# Designing a minibinder for a MarR family regulator

The target is a DNA-binding MarR family transcriptional regulator.

Target sequence: MPDEMALLVADVFEAAGLLRRSGEAIAATEGQTQARWQLLSVVSEESLTVAQAARRLGIARQGVQRVANDLVREDLAAFRPNPDHRGSPLLALTPHGHLVLDRITVRAADVHRELTADIPAEEIARARALLHRVIEQVHRHEADGRTPPG

Starting binder: MSELYEALRRFLNNTAYDIETMYISDGLYDMIMGELEAAKEFSKVAGLSKKELRLLLEEIDRVMKMLKEKVKAQ

Every structure and binding outcome here comes from computation, not measurement.

## Contacts with the target's arginines and F13

Q: Binder N14 touches target L18 and makes a backbone hydrogen bond to target R21, while binder D26 salt-bridges target R66. Are N14Q and D26E predicted to let the binder engage the target more strongly?

A: No, less strongly. E26 keeps the bridge, and Q14 touches target E14 and L18 but loses the hydrogen bond. That loss may be the cost, though neither swap is tested alone.

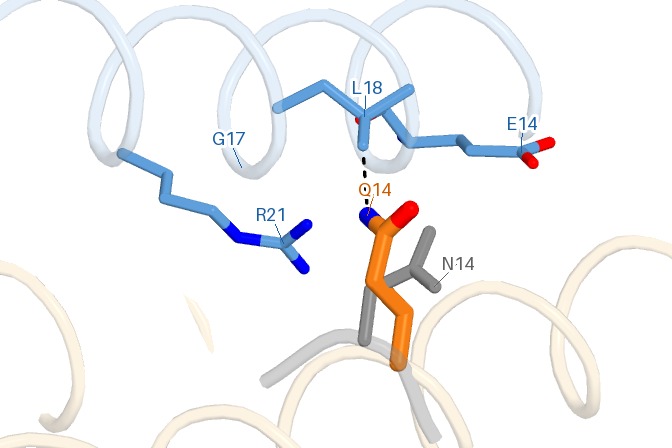
N14Q beside target E14, G17, L18 and R21, with the old side chain gray, the new one orange and target residues blue. Throughout, dashed lines are the polar contacts of just the one model drawn; only those that persist from model to model count as bonds in the text.

Q: In the binder's first helix, L8 rests on target A10, and F11 on target F13 and E14. Are L8F and F11L bad news for predicted binding?

A: Yes, very bad news. The binder no longer docks convincingly. Moving the aromatic ring a turn along the helix may crowd one spot and underfill the other.

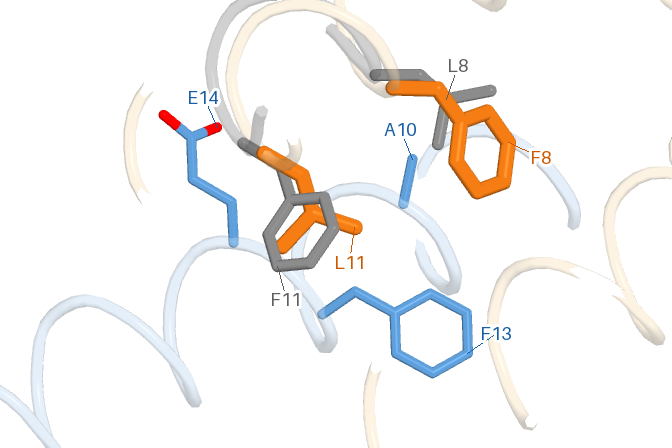
F11L and L8F with target A10, F13 and E14.

Q: In the second helix, D30 pairs with target R66, I32 touches target R20, and F42 covers target A6, V9 and F13. Is the D30E, I32G, F42M variant predicted to be the better binder?

A: No, predicted worse. E30 trades its salt bridge for contact with target A60, G32 loses hold of R20, and M42 misses F13. Binder N14 and D18 also lose polar links, suggesting the disturbance spreads.

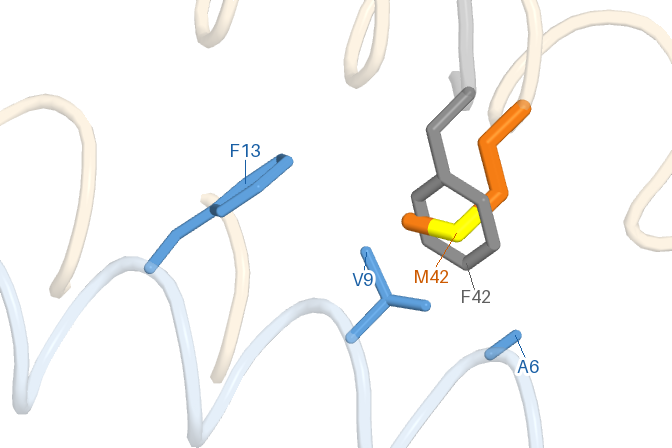
F42M with target A6, V9 and F13.

Q: Binder R10 salt-bridges target E14, F11 lies against target F13 and E14, and D30 pairs with target R66. What's the verdict on R10D, F11Y and D30N?

A: Strongly unfavourable, with much weaker predicted binding and no reliable placement. D10 would put acid beside acid, and neutral N30 cannot form a salt bridge, so the tyrosine need not be to blame.

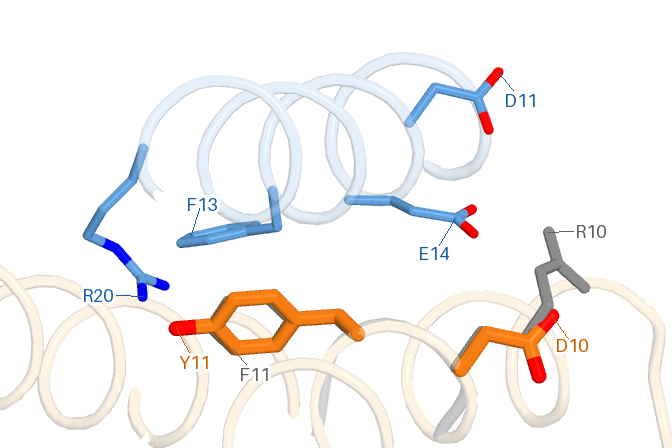
F11Y and R10D with target D11, F13, E14 and R20.

## Around the target's A6 and A10

Q: Binder L8 sits on target A10, and A46, in a loop, grazes target A6. How do L8A and A46K affect predicted binding strength?

A: It decreases sharply, and the binder's position becomes uncertain. Alanine may be too short to cover A10, and lysine would bring charge to a nonpolar patch.

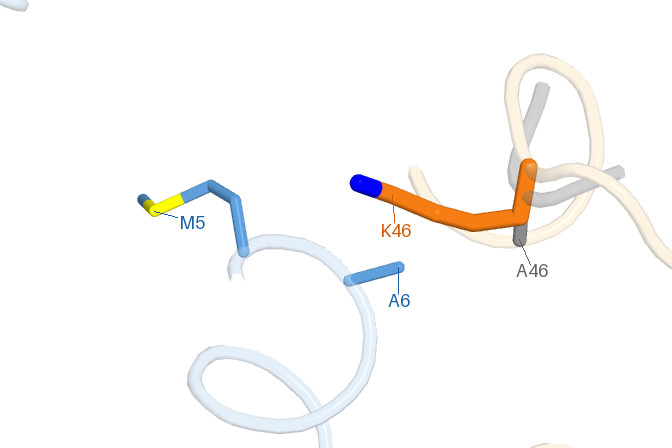
A46K with target M5 and A6.

Q: Binder D30 and E35 bridge to target R66 and R20 respectively, and F42 covers target A6, V9 and F13. Which direction does predicted binding move with D30N, E35I and F42L?

A: Steeply downward, leaving no trustworthy complex. Removing acids that pair with arginines while shrinking a hydrophobic anchor plausibly takes away too much at once.

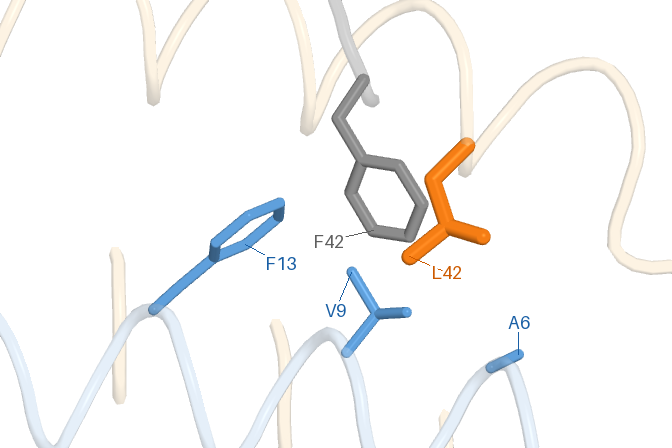
F42L with target A6, V9 and F13.

## The loop near target T33 and R66

Q: Binder S25, in the loop before the second helix, brushes target T33, and D26 pairs with target R66. Should we expect stronger engagement from S25T and D26Q?

A: No, weaker. T25 still only brushes T33, while Q26 touches R66 without a salt bridge. The missing charge is the likelier cause.

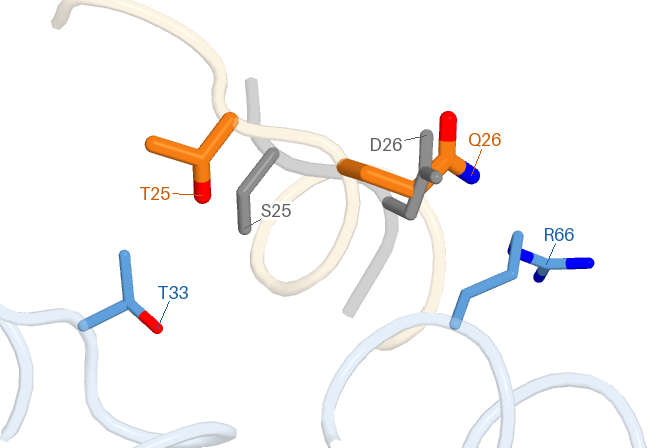
D26Q and S25T with target T33 and R66.

Q: Binder S25 and A46 only skim target T33 and A6 respectively. Would S25P and A46Q be bad news for modelled binding?

A: Yes, bad news. Q46 remains marginal and P25 loses steady contact. Binder D18 also loses its bridge to target R20, and I32 its packing there, perhaps because proline reshapes the loop.

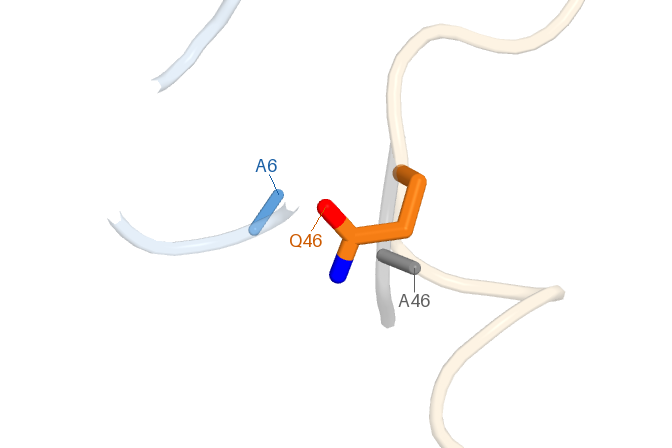
A46Q with target A6.

## Along the target helix from F13 to R21

Q: Binder N14 contacts target L18 and R21, M31 leans on target R20, and A38 meets target F13. Is the N14Q, M31N, A38Y variant predicted to bind better?

A: No, far worse, with no convincing binding arrangement. Tyrosine may not fit where alanine meets F13, and asparagine offers R20 less nonpolar surface. N14Q also appeared in an earlier losing variant.

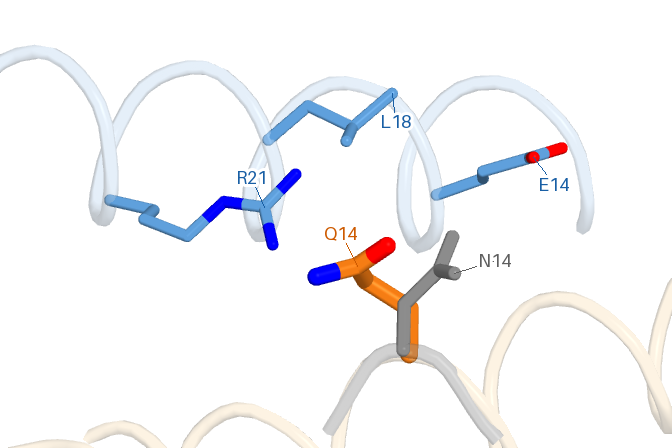
N14Q with target E14, L18 and R21.

Q: Binder F11 lies against target F13 and E14, and A46 grazes target A6. What's the verdict on F11H and A46V?

A: Neutral, with predicted binding about unchanged. H11 keeps that packing and hydrogen-bonds to the F13 backbone, while V46 stays peripheral. Binder L8 also reaches target F13, and N14 hydrogen-bonds to target E14. A flat ring no larger than phenylalanine's seems acceptable at 11, but the parent sequence stays.

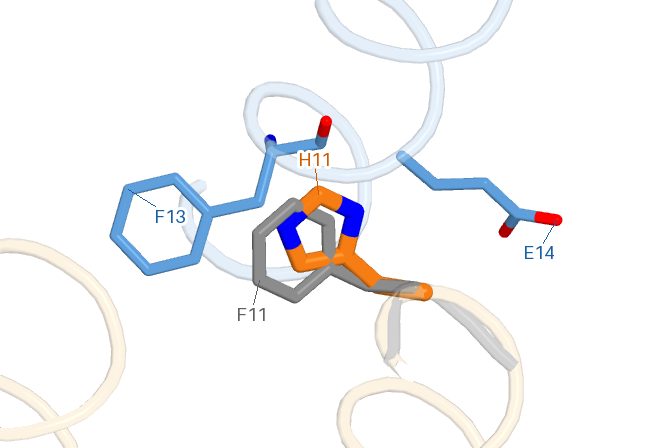
F11H with target F13 and E14.

Q: Binder D26 and D30 both pair with target R66, and F42 covers target A6, V9 and F13. What is the predicted impact of D26K, D30N and F42E?

A: Binding strength drops sharply, and no dependable docking emerges. R66 would face a lysine instead of acids, and glutamate would put charge on a greasy surface. Either could explain it.

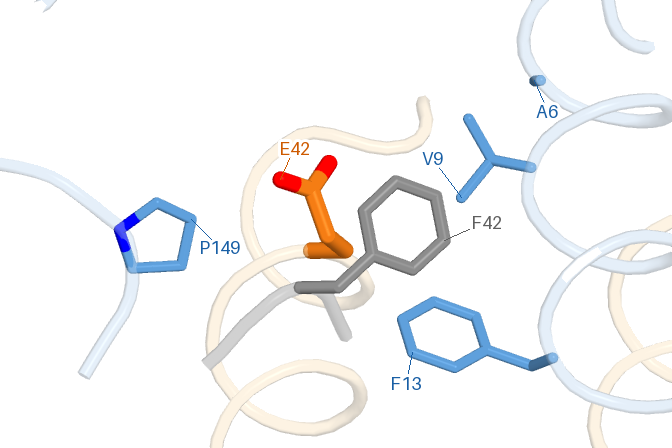
F42E with target A6, V9, F13 and P149.

Q: Binder F11 contacts target F13 and E14, while D18 bridges both target R20 and R21. Which way does modelled binding move with F11I and D18H?

A: Far downward, and the binder finds no clear seat. Histidine lacks the negative charge those arginines attract, and branched isoleucine probably substitutes poorly for a flat ring.

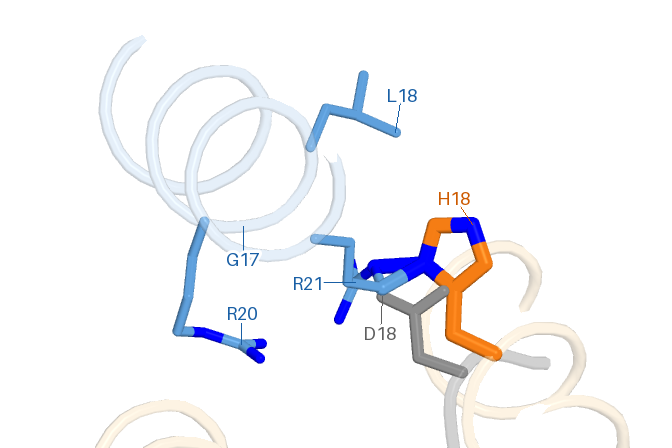
D18H with target G17, L18, R20 and R21.

## The start of the binder's second helix

Q: Binder D26 pairs with target R66, and neighbouring G27 just reaches target A35. Are D26E and G27D predicted to strengthen engagement?

A: Yes, and this variant becomes the parent sequence. E26 keeps the bridge and D27 settles against target A35 and V67, although binder L28 loses contact with target E24. D27 plausibly fills empty space and adds negative charge near R66. D26E did not help enough to offset any cost of N14Q earlier, which points toward G27D without isolating it.

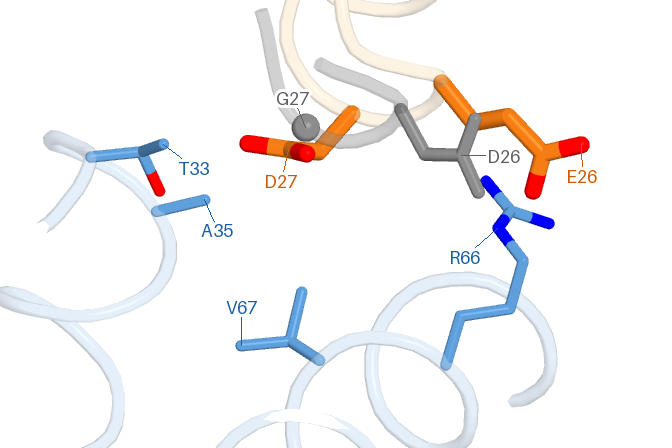
G27D and D26E with target T33, A35, R66 and V67.

## Packing at target L7, A10 and R20

Q: Binder L8 rests on target A10, and I32 on target R20. Are L8T and I32L expected to be bad news for binding?

A: Yes, bad news. T8 hardly reaches A10, L32 slips off R20, and binder D18 loses its bridge to R20. Since leucine is as hydrophobic as isoleucine, shape seems to matter at 32.

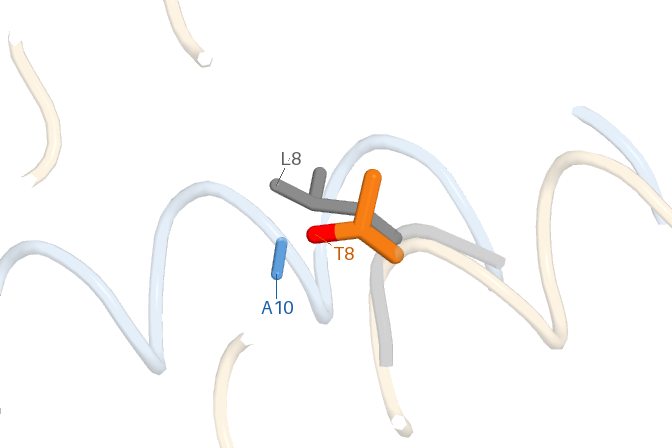
L8T with target A10.

Q: Binder L4 now touches target P2, A6 and L7, and I32 leans on target R20. Is the L4Q, I32M variant the better predicted binder?

A: No, predicted worse. Q4 retains only L7, and M32 merely skims R20. Binder A7, L8 and F42 gain packing around target A10 and F13, but binder E3, N14 and Y17 lose theirs. Polar glutamine probably suits this patch poorly, and methionine again fails to reproduce isoleucine's fit.

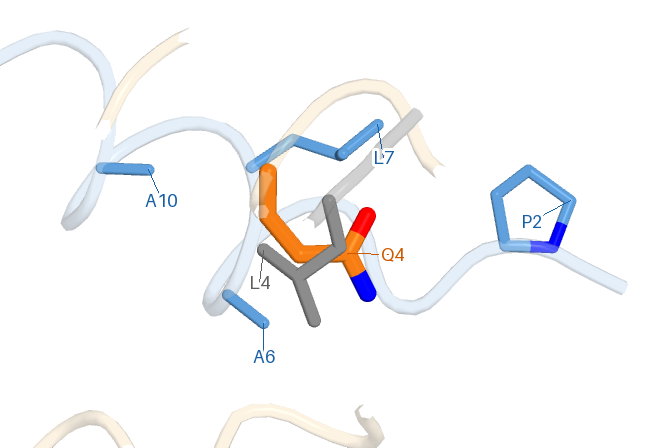
L4Q with target P2, A6, L7 and A10.

Q: Binder A7 grazes target A10 and E14, T15 grazes target R20, and A38 meets target F13. What's the verdict on A7K, T15V and A38G?

A: Favourable: predicted binding improves, and all three swaps join the parent sequence. K7 lies across target L7, A10 and D11 and salt-bridges D11, while V15 and G38 make only faint contact. Lysine's nonpolar stem and charged tip offer the clearest explanation, though its contribution is not isolated.

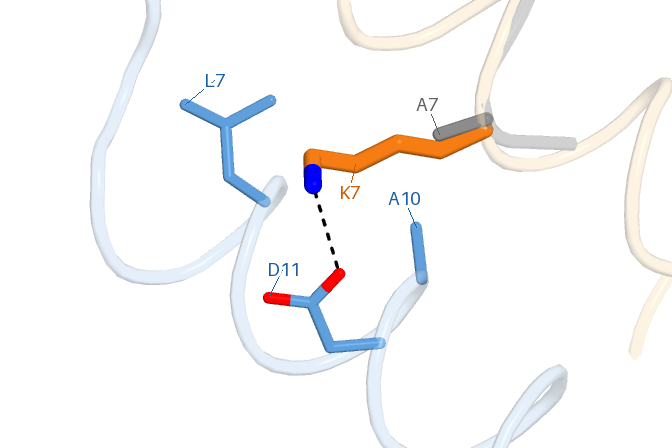
A7K with target L7, A10 and D11.

## Charged positions on and off the interface

Q: Binder E26 bridges to target R66 and E35 to target R20, while I60, in the third helix, has no lasting target contact. What do E26R, E35Q and I60V do to predicted binding strength?

A: It decreases. R26 puts positive charge beside R66, Q35 keeps only a hydrogen bond to R20, and V60 stays off the interface. Poorer charge matching is the likely reason.

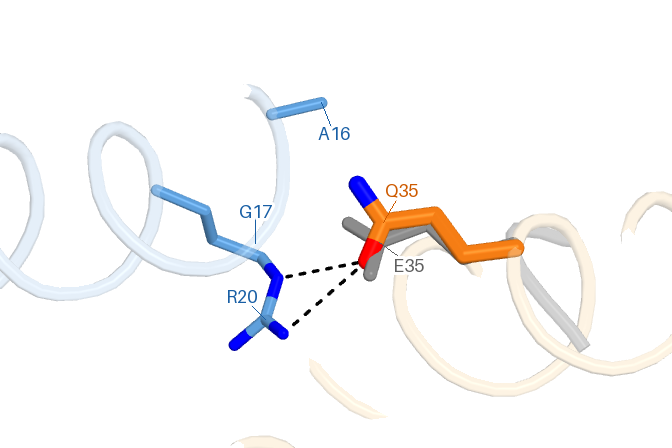
E35Q with target A16, G17 and R20.

Q: Neither binder E6, in the first helix, nor K72, in the third, holds any contact with the target. Which direction does predicted binding move with E6R and K72R?

A: Nowhere; it stays about flat. Neither arginine engages the target, which probably explains why even a charge reversal matters little. The parent sequence is kept.

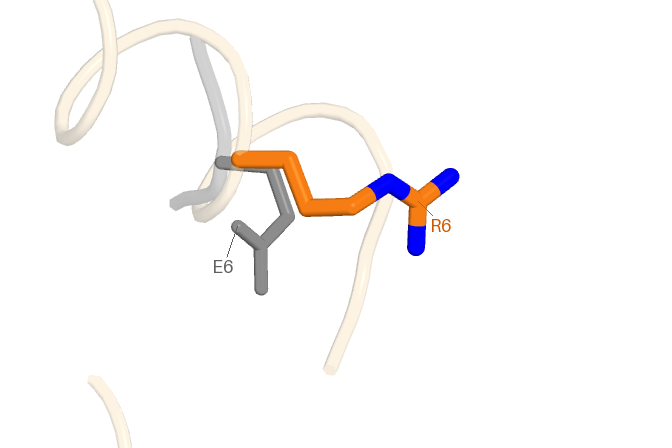
E6R, with no target residue close enough to draw.

## What this target wants

The best design carries A7K, T15V, D26E, G27D and A38G. It is predicted to bind far better than the start, with a confidently modelled interface.

Final binder: MSELYEKLRRFLNNVAYDIETMYISEDLYDMIMGELEGAKEFSKVAGLSKKELRLLLEEIDRVMKMLKEKVKAQ

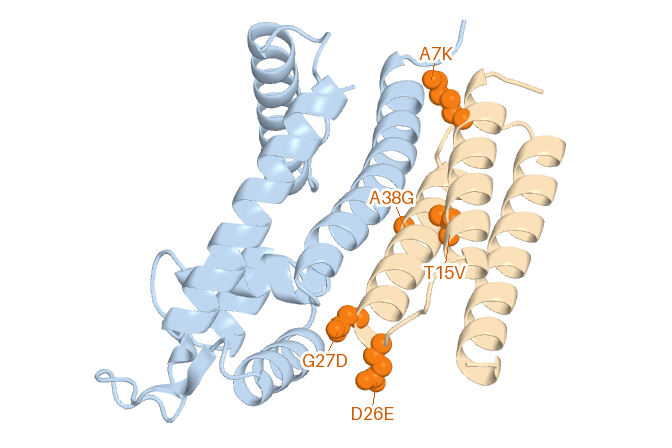
The final complex, with the target pale blue, the binder pale orange and side chains that differ from the start as orange spheres.

The predictions favor hydrophobic cover over target A6, L7, V9, A10 and F13: leucines at binder positions 4 and 8, phenylalanine at 42, and phenylalanine or possibly histidine at 11. Position 38 appears best kept small. Along target R20 they favor M31 and especially I32, with N14 retaining its backbone hydrogen bond to target R21.

They also favor matched charges. Binder K7 and R10 meet target D11 and E14, while binder D18 and E35 serve target R20, with D18 reaching R21 too. Binder E26, D27 and D30 all salt-bridge target R66 in the final model.

Avoid neutralizing or reversing those charges, shrinking the hydrophobic anchors or making them polar, and putting proline at 25. Because every variant combines swaps, these patterns are firmer than the verdict on any single residue.